# An antibody Fv against an anti-anti-sigma factor

A histidine, with a tryptophan beside it in a loop, was the landmark of this site on an anti-anti-sigma factor from Propionibacteriales. The neighbouring helices presented leucines, arginines and glutamates. The binder was an antibody Fv. Nothing was measured in a laboratory: every structure was predicted, and every effect was judged from the computed interface.

Target sequence (possibly one domain of the protein): MRDVEVVDRGSHEIVVFLRGDIDDAMEHDLRAALREIALLEEINDLDRVVVDARDVTTMGRAGLCFLLNLERYGEGRFEVDLSALSRPALRALERSHWHHLPVEA

Starting Fv: VH: QVQLVQSGAEVKKPGASVKVSCKVSGYTSIVYTIHWVRQAPGKGLEWMGGFFRADGEAIYAQKFQGRVTMTEDTSTDTAYMELSSLRSEDTAVYYCATMPPRLSPPKYGNPWGRGTLVTVSS VL: QSALTQPPSASGSPGQSVTISCTGTSSDIGGNDDVSWYQQHPGKAPKLMIYEVSRRPSGVPDRFSGSKSGNTASLTVSGLQAEDEADYYCSSVDIEEESLVFGTGTKVTVL

Predicted complex (target, then binder):
Amino acid sequence: MRDVEVVDRGSHEIVVFLRGDIDDAMEHDLRAALREIALLEEINDLDRVVVDARDVTTMGRAGLCFLLNLERYGEGRFEVDLSALSRPALRALERSHWHHLPVEA
Amino acid sequence: QVQLVQSGAEVKKPGASVKVSCKVSGYTSIVYTIHWVRQAPGKGLEWMGGFFRADGEAIYAQKFQGRVTMTEDTSTDTAYMELSSLRSEDTAVYYCATMPPRLSPPKYGNPWGRGTLVTVSS
Amino acid sequence: QSALTQPPSASGSPGQSVTISCTGTSSDIGGNDDVSWYQQHPGKAPKLMIYEVSRRPSGVPDRFSGSKSGNTASLTVSGLQAEDEADYYCSSVDIEEESLVFGTGTKVTVL
Repeated sequence: MRDVEVVDRGSHEIVVFLRGDIDDAMEHDLRAALREIALLEEINDLDRVVVDARDVTTMGRAGLCFLLNLERYGEGRFEVDLSALSRPALRALERSHWHHLPVEA
Repeated sequence: QVQLVQSGAEVKKPGASVKVSCKVSGYTSIVYTIHWVRQAPGKGLEWMGGFFRADGEAIYAQKFQGRVTMTEDTSTDTAYMELSSLRSEDTAVYYCATMPPRLSPPKYGNPWGRGTLVTVSS
Repeated sequence: QSALTQPPSASGSPGQSVTISCTGTSSDIGGNDDVSWYQQHPGKAPKLMIYEVSRRPSGVPDRFSGSKSGNTASLTVSGLQAEDEADYYCSSVDIEEESLVFGTGTKVTVL
């Protein structure tokens, strides 16, 4: 299973759900999610984006790039909350220094 | 914020071992690794290794492989670095430091402990 | 053990600029953007001044700037002030060896 879902919770908050195997096959879906968040920010002036990754079974380079681009886009706009991560997602984040992670503008 | 409190200074004889502690306090939801860096008097910073909290694995600098062990006691949020077969050239200040995920260094900071002086003398 | 090469010292008068080089290899400085600079005053723990080649953490003045070209990173301290007198260390990661590498250190003196 691999899934990314953007849910507007109101009150200037979005939740992004990541589920299953977040690998390079999801690159297009992750880009679409980031564009959706950017559109919602333009419309609603978000305060917070929560990443709910409790159901992630693996996280590869594409998932890490998504998180990096989300954090960079959020600078000066909203807070990114990474407190809801599965152990596999945490494992990948702890090793993020050893990935080549290109950033989109 | 994450704070790192290290154990006190130690004096050891050559051939002994030392175990330095590093108590981590602050937000438990912050993703970070604990790294150990030493600095001999008048010398530069030298990375010794790091401990990955999610799976309990460590990675060691080649120079220290076989002499160093890095662990964590999750019940007390305390990291440990043990260095064995001490020599006089192991005299140094030993720091623990967090390394936040590459994604968010400014958000989480990069706190270092104050350092633990280990003196090895005969 | 491989260290990144820095000049042992650099100096400038108040208001001038100082640039410190940090030379590595294609597996560290040349191979990724995970390049940092630390400032260390005597008796203190290092403080992060620059990360990801050129980014400043909150609270670091904009007179500290970083760049890289090929296998060499550079830290420039402009508008030198007395409190800038310290030791400066670069760091990078070696993706192939999965290790952290510090530079040899540079003592900056404000004349």

Numbering runs sequentially along each chain and follows no antibody convention. Each variant was built on, and compared with, the best design so far, called the working design.

## The leucine patch and the histidine loop

Where heavy-chain Y32G/L103S was made, predicted affinity fell steeply, and the model could no longer place the Fv with confidence. Heavy-chain Leu103, in CDR-H3, had rested against target Leu67, Leu68 and Leu93, a nonpolar patch that a small, polar serine would cover poorly. Heavy-chain Tyr32 had only grazed target Glu94, but glycine there might have loosened CDR-H1. Either mutation could have been responsible.

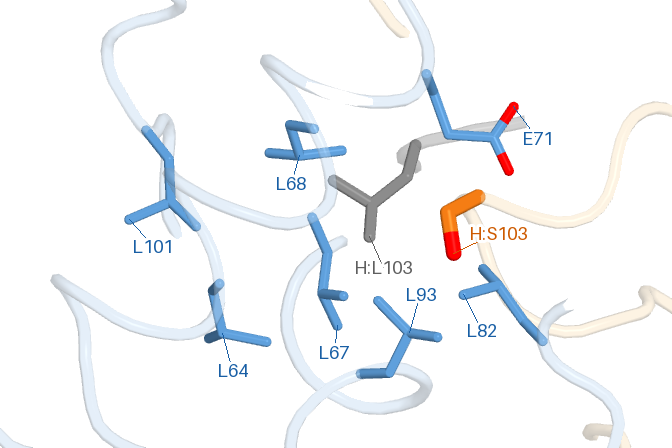
Heavy-chain L103S near target Leu67, Leu68 and Leu93, with the old side chain in gray, the new one in orange and target residues in blue. Each close-up shows one of several predicted models, with close polar atoms joined by dashes; a bond that most other predictions lack is treated as absent in the text.

Adding light-chain D34Y was expected to make binding weaker. Light-chain Asp34, in CDR-L1, had both touched and hydrogen-bonded to target His97. Tyrosine kept only the packing, and the backbone hydrogen bond from heavy-chain Pro100 to the same histidine also disappeared. A short carboxylate probably met the imidazole in a way that a long aromatic side chain could not.

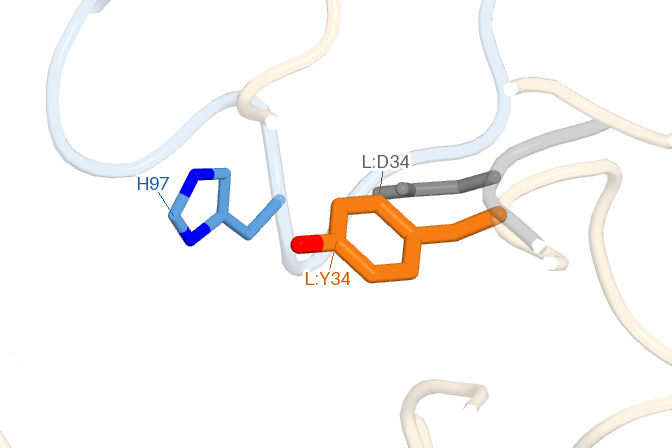
Light-chain D34Y beside target His97.

For light-chain E52P/E98V, modelled binding got much worse, and no reliable complex emerged. Light-chain Glu52 had formed a salt bridge with target Arg72, while light-chain Glu98 had lain against target Trp98. Proline could not keep that charge pair and might have distorted CDR-L2, although its effect could not be separated from that of the valine.

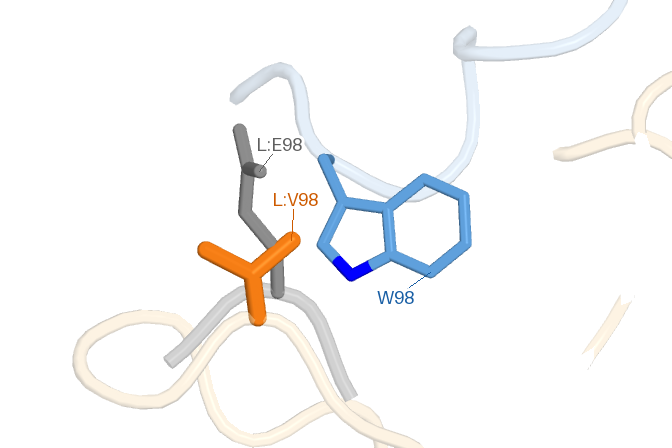
Light-chain E98V beside target Trp98, with the variant laid onto the earlier design's pose.

With light-chain E98Q alone, predicted affinity climbed. Glutamine at this CDR-L3 position lay against target Trp98 just as glutamate had, and light-chain Ile95 gained contact with target His100. The amide has nearly the same shape as the carboxylate without its charge, so it plausibly cost less to shield from water beside the indole ring. This variant became the working design.

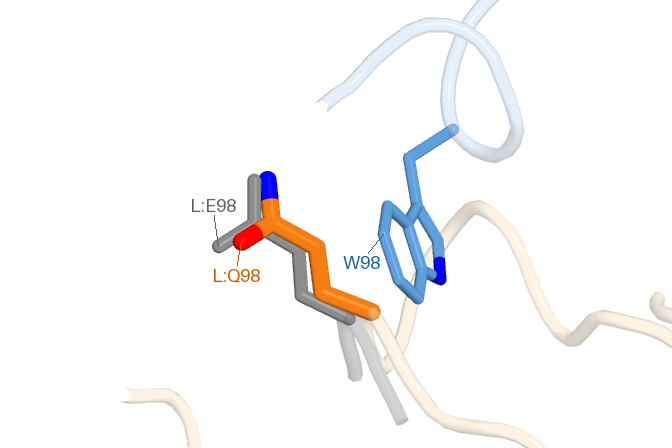
Light-chain E98Q beside target Trp98.

Adding heavy-chain L103V together with light-chain S99I was expected to tighten binding. In the working design, heavy-chain Leu103 had touched target Leu68 and Glu71, whereas valine met Leu64, Leu67, Leu68 and Leu93. The shorter, branched side chain appeared to sit more squarely in the leucine patch. Light-chain residue 99 only brushed target Trp98 before and after. The contacts pointed toward the valine, but the comparison did not isolate it. Both mutations were carried forward.

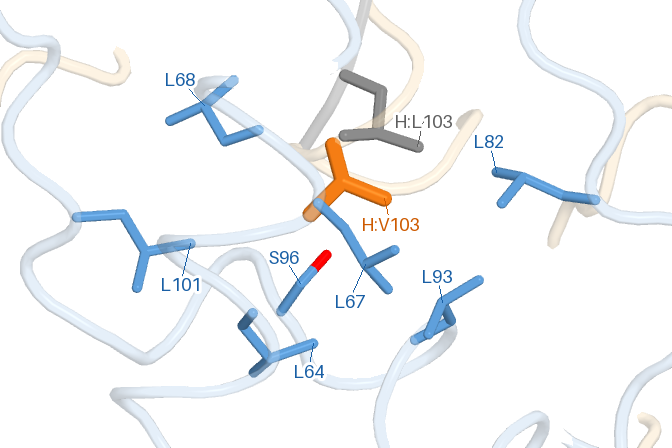
Heavy-chain L103V among target Leu64, Leu67, Leu68 and Leu93.

When light-chain D34Y was made on this new background, modelled binding got far worse. Tyrosine again touched target His97 without the aspartate's hydrogen bond, and this time heavy-chain Met99 lost its contact with the histidine. Two close approaches between like charges vanished as well, evidently without compensating. In both backgrounds, the larger ring seemed to disturb the way CDR-H3 met His97.

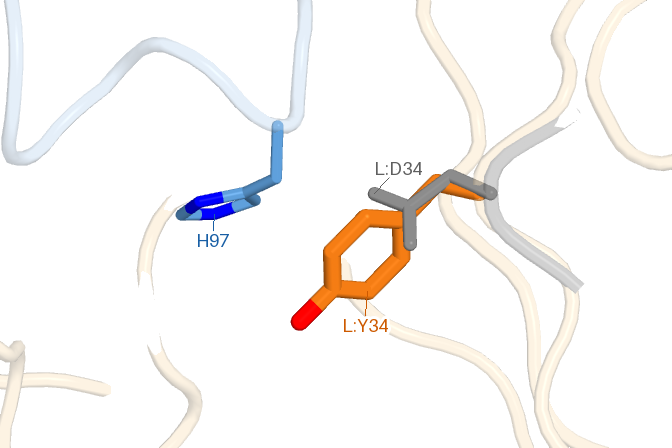
Light-chain D34Y and target His97.

## The charged helix and the CDR-H3 contacts

Where heavy-chain F52W was made, computed affinity slipped. Both aromatic residues at this CDR-H2 position packed against target Glu94, Arg95 and Trp98, so the extra bulk reached no new partner. Meanwhile, heavy-chain Glu57 lost its salt bridge to target Arg95. The larger ring may have shifted the loop enough to break that pair, a cost apparently not repaid by moving heavy-chain Asp55 away from the like charge of target Glu94.

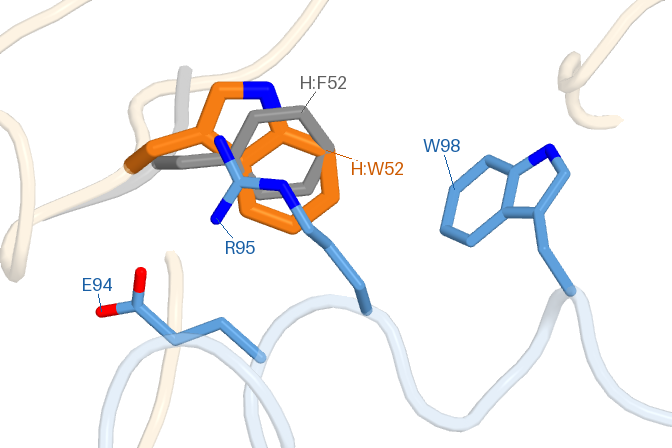
Heavy-chain F52W against target Glu94, Arg95 and Trp98.

Adding heavy-chain S104L was predicted to make binding tighter. Serine at this CDR-H3 position had scarcely reached target Leu82, whereas leucine packed against it. The variant came out ahead even though heavy-chain Val103 lost contact with target Leu93 and heavy-chain Lys107 lost its salt bridge to target Glu71. Burying more nonpolar surface probably outweighed those losses. Leucine stayed in the working design.

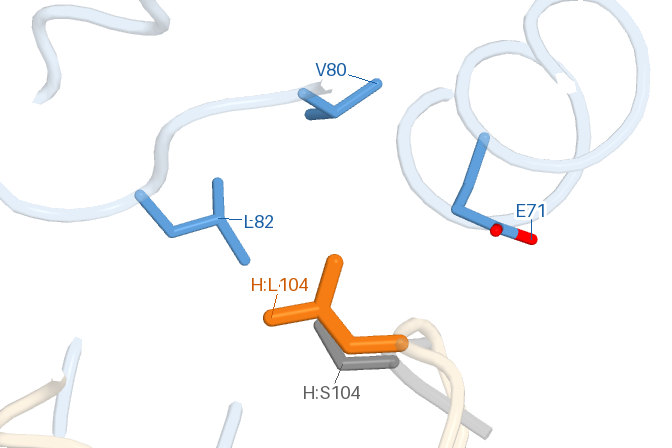
Heavy-chain S104L near target Glu71, Val80 and Leu82.

As for heavy-chain R102Y, modelled binding stayed about where it was. Arginine and tyrosine both packed against target Ser96, His97 and Leu101, and both made backbone hydrogen bonds to Ser96 and His97. Tyrosine added contact with target Leu68 and removed a positive charge near target Arg72. Those changes looked helpful, so the contacts did not explain the lack of gain. The working design kept arginine.

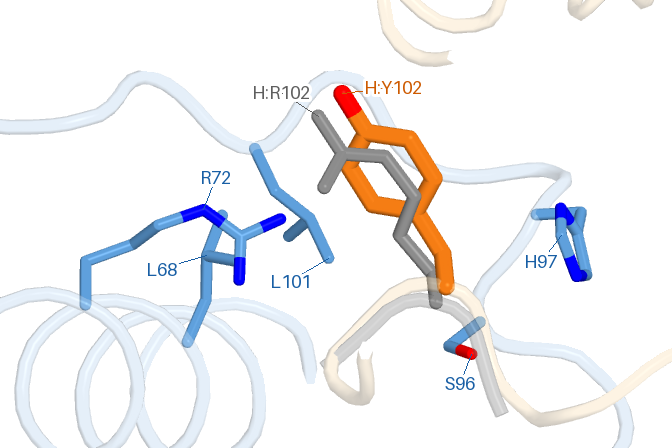
Heavy-chain R102Y among target Leu68, Arg72, Ser96, His97 and Leu101.

## Around His97 and Trp98

Where light-chain D34G was made, predicted affinity dropped. Glycine had no lasting contact with the target, giving up both the packing and the hydrogen bond to target His97. A new hydrogen bond from heavy-chain Arg102 to the backbone of target Leu101 did not make up the difference. Since both a larger and a smaller residue had fared worse, the aspartate's polar contact was the likeliest common explanation.

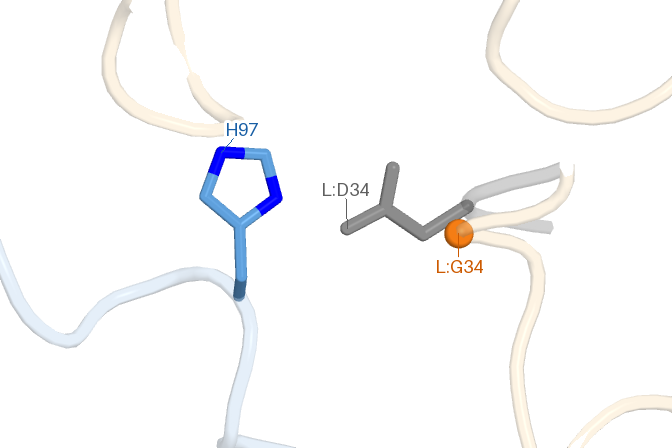
Light-chain D34G beside target His97.

Adding light-chain V93Q was expected to leave binding little different. Glutamine preserved this CDR-L3 position's packing against target His97 and Trp98 and added a hydrogen bond to Trp98. Heavy-chain Val103 also regained target Leu93. However, light-chain Gln98 lost a backbone hydrogen bond to Trp98, and light-chain Asn32 replaced Ile95 as the partner of target His100. The gains and losses seemed to cancel, and the mutation was not kept.

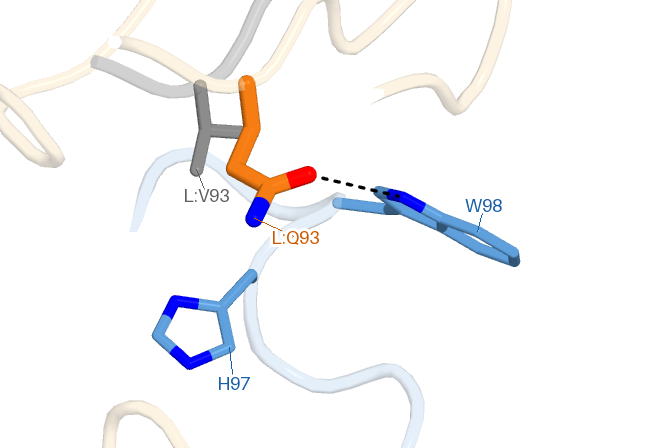
Light-chain V93Q beside target His97 and Trp98.

For heavy-chain R102Y combined with light-chain V93Q/I99S, modelled binding again held roughly level. Heavy-chain Tyr102 kept the arginine's contacts with target Ser96, His97 and Leu101, while light-chain Gln93 touched target His97 and Trp98 without its extra hydrogen bond. Backbone hydrogen bonds from heavy-chain Ala54 to target Arg87 and from light-chain Gln98 to target Trp98 were lost. Restoring serine at light-chain 99, still barely in contact, carried no evident cost in this combination, hinting that the earlier gain had owed more to heavy-chain Val103. The working design was unchanged.

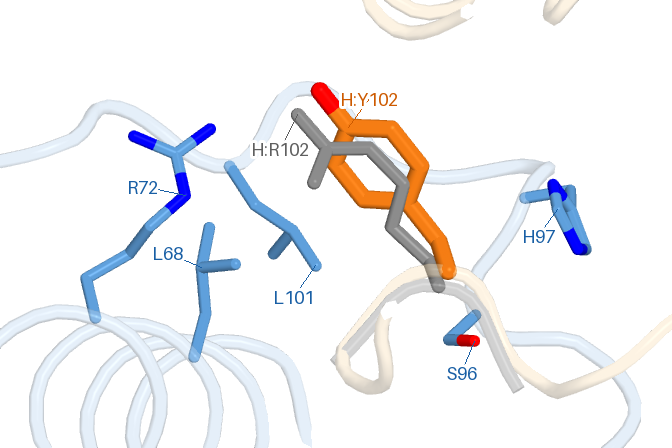
Heavy-chain R102Y with target Leu68, Arg72, Ser96, His97 and Leu101.

## The arginines and the rim of the site

Where heavy-chain D55L/V103T was made, computed affinity fell sharply, and the model found no convincing placement. Heavy-chain Asp55, in CDR-H2, had formed salt bridges with target Arg91 and Arg95, which leucine could not do. Threonine resembles valine in shape but would bring a hydroxyl to target Leu64, Leu67 and Leu68. Both mismatches were plausible causes, and neither was tested alone.

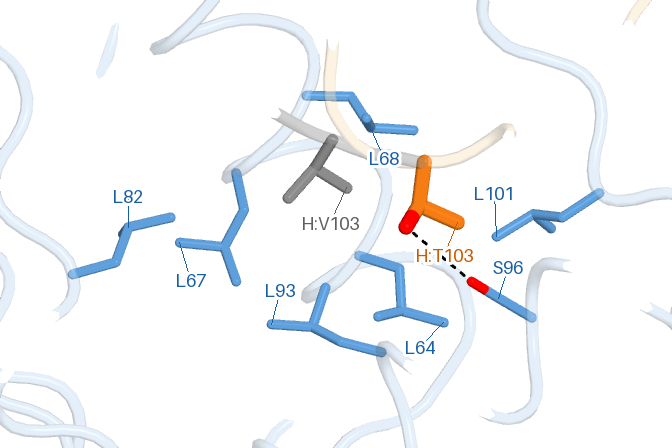
Heavy-chain V103T near target Leu64, Leu67 and Leu68.

Adding heavy-chain D55I with light-chain D34V/R55G was expected to make binding much weaker, and the docking was again uncertain. Three sets of polar partners were removed: heavy-chain Asp55 had paired with target Arg91 and Arg95, light-chain Asp34 with target His97, and light-chain Arg55 with target Glu75. Light-chain Arg55 had also sat near the like charge of target Arg72, but any relief from removing it was insufficient. The loss could not be assigned to one position.

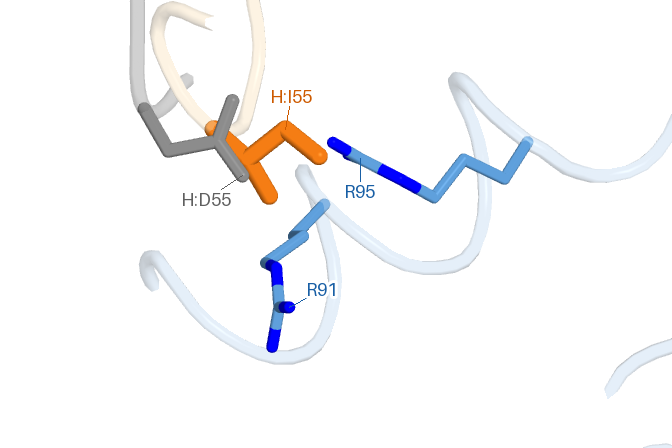
Heavy-chain D55I near target Arg91 and Arg95, with the variant laid onto the earlier design's pose.

When it came to light-chain I99V, predicted binding was essentially unchanged. Isoleucine and valine each only skimmed target Trp98, so removing one carbon probably altered little buried surface. The working design retained isoleucine.

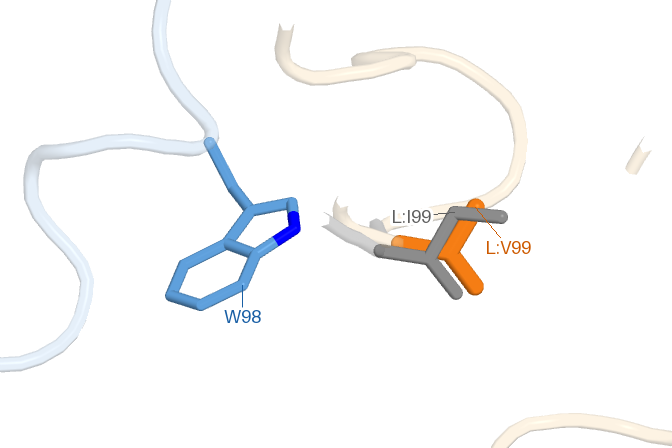
Light-chain I99V near target Trp98.

Where heavy-chain A54T/R102Y/N110I was made, predicted affinity rose. Heavy-chain Thr54 kept the alanine's backbone hydrogen bonds to target Arg87 and Glu94 and its packing on Leu90 and Arg91, while adding packing and a further hydrogen bond to Glu94. Heavy-chain Tyr102 reached target Leu68, and both it and heavy-chain Val103 made backbone hydrogen bonds to target Arg72. Heavy-chain residue 110 had no steady target contact in either form. Because R102Y alone had been neutral, the threonine was an attractive explanation, but an indirect effect of the isoleucine or cooperation among the three remained possible. All three were kept.

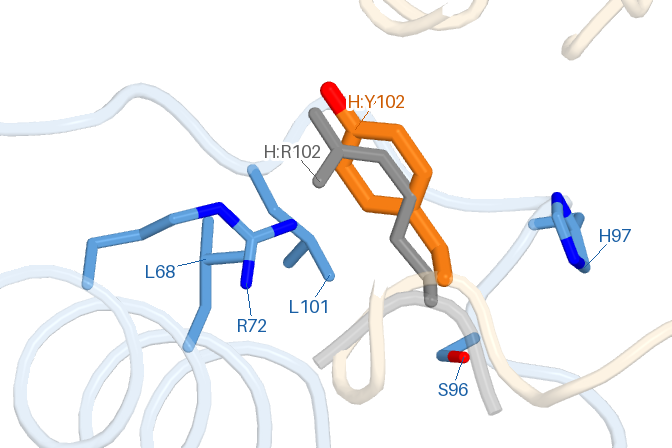
Heavy-chain R102Y alongside target Leu68, Arg72, Ser96, His97 and Leu101.

## The whole interface

That variant was the best overall, with a confidently modelled interface and far stronger predicted binding than the starting Fv. It carried heavy-chain A54T/R102Y/L103V/S104L/N110I and light-chain E98Q/S99I.

Final Fv: VH: QVQLVQSGAEVKKPGASVKVSCKVSGYTSIVYTIHWVRQAPGKGLEWMGGFFRTDGEAIYAQKFQGRVTMTEDTSTDTAYMELSSLRSEDTAVYYCATMPPYVLPPKYGIPWGRGTLVTVSS VL: QSALTQPPSASGSPGQSVTISCTGTSSDIGGNDDVSWYQQHPGKAPKLMIYEVSRRPSGVPDRFSGSKSGNTASLTVSGLQAEDEADYYCSSVDIEEQILVFGTGTKVTVL

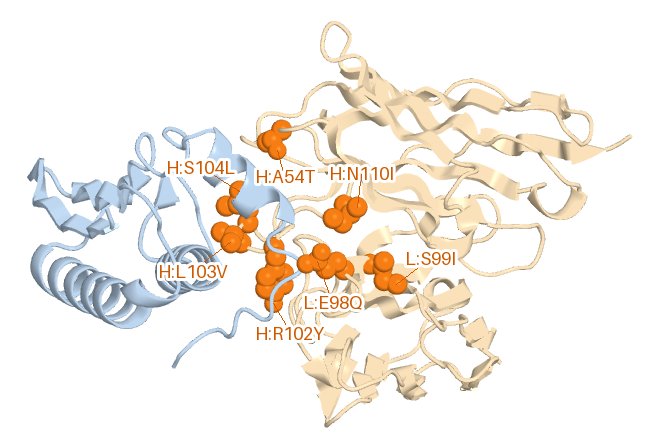
The whole final complex, with the target in pale blue, the binder in pale orange and the side chains that differ from the start as orange spheres.

The predictions favored nonpolar side chains over the target's leucines: valine at heavy-chain 103 against Leu67, Leu68 and Leu93, and leucine at heavy-chain 104 against Leu82. At target His97 they favored a short hydrogen-bonding partner, light-chain Asp34. Beside target Trp98, neutral glutamine was preferred to glutamate at light-chain 98, and phenylalanine to tryptophan at heavy-chain 52.

Around these contacts, the best model paired heavy-chain Asp55 and Glu57 with target Arg91 and Arg95, light-chain Glu52 with target Arg72, and light-chain Arg55 with target Glu75. Heavy-chain Thr54 supplied a small polar partner for target Glu94. None of these was isolated by a single mutation. Heavy-chain 102 and light-chain 93 and 99 tolerated the alternatives tried.

The predictions argued most directly against replacing light-chain Asp34 with tyrosine or glycine and against enlarging heavy-chain Phe52. With less certainty, since the mutations came in groups, they also disfavored a hydroxyl at heavy-chain 103 and the removal of the acidic partners of the target's arginines.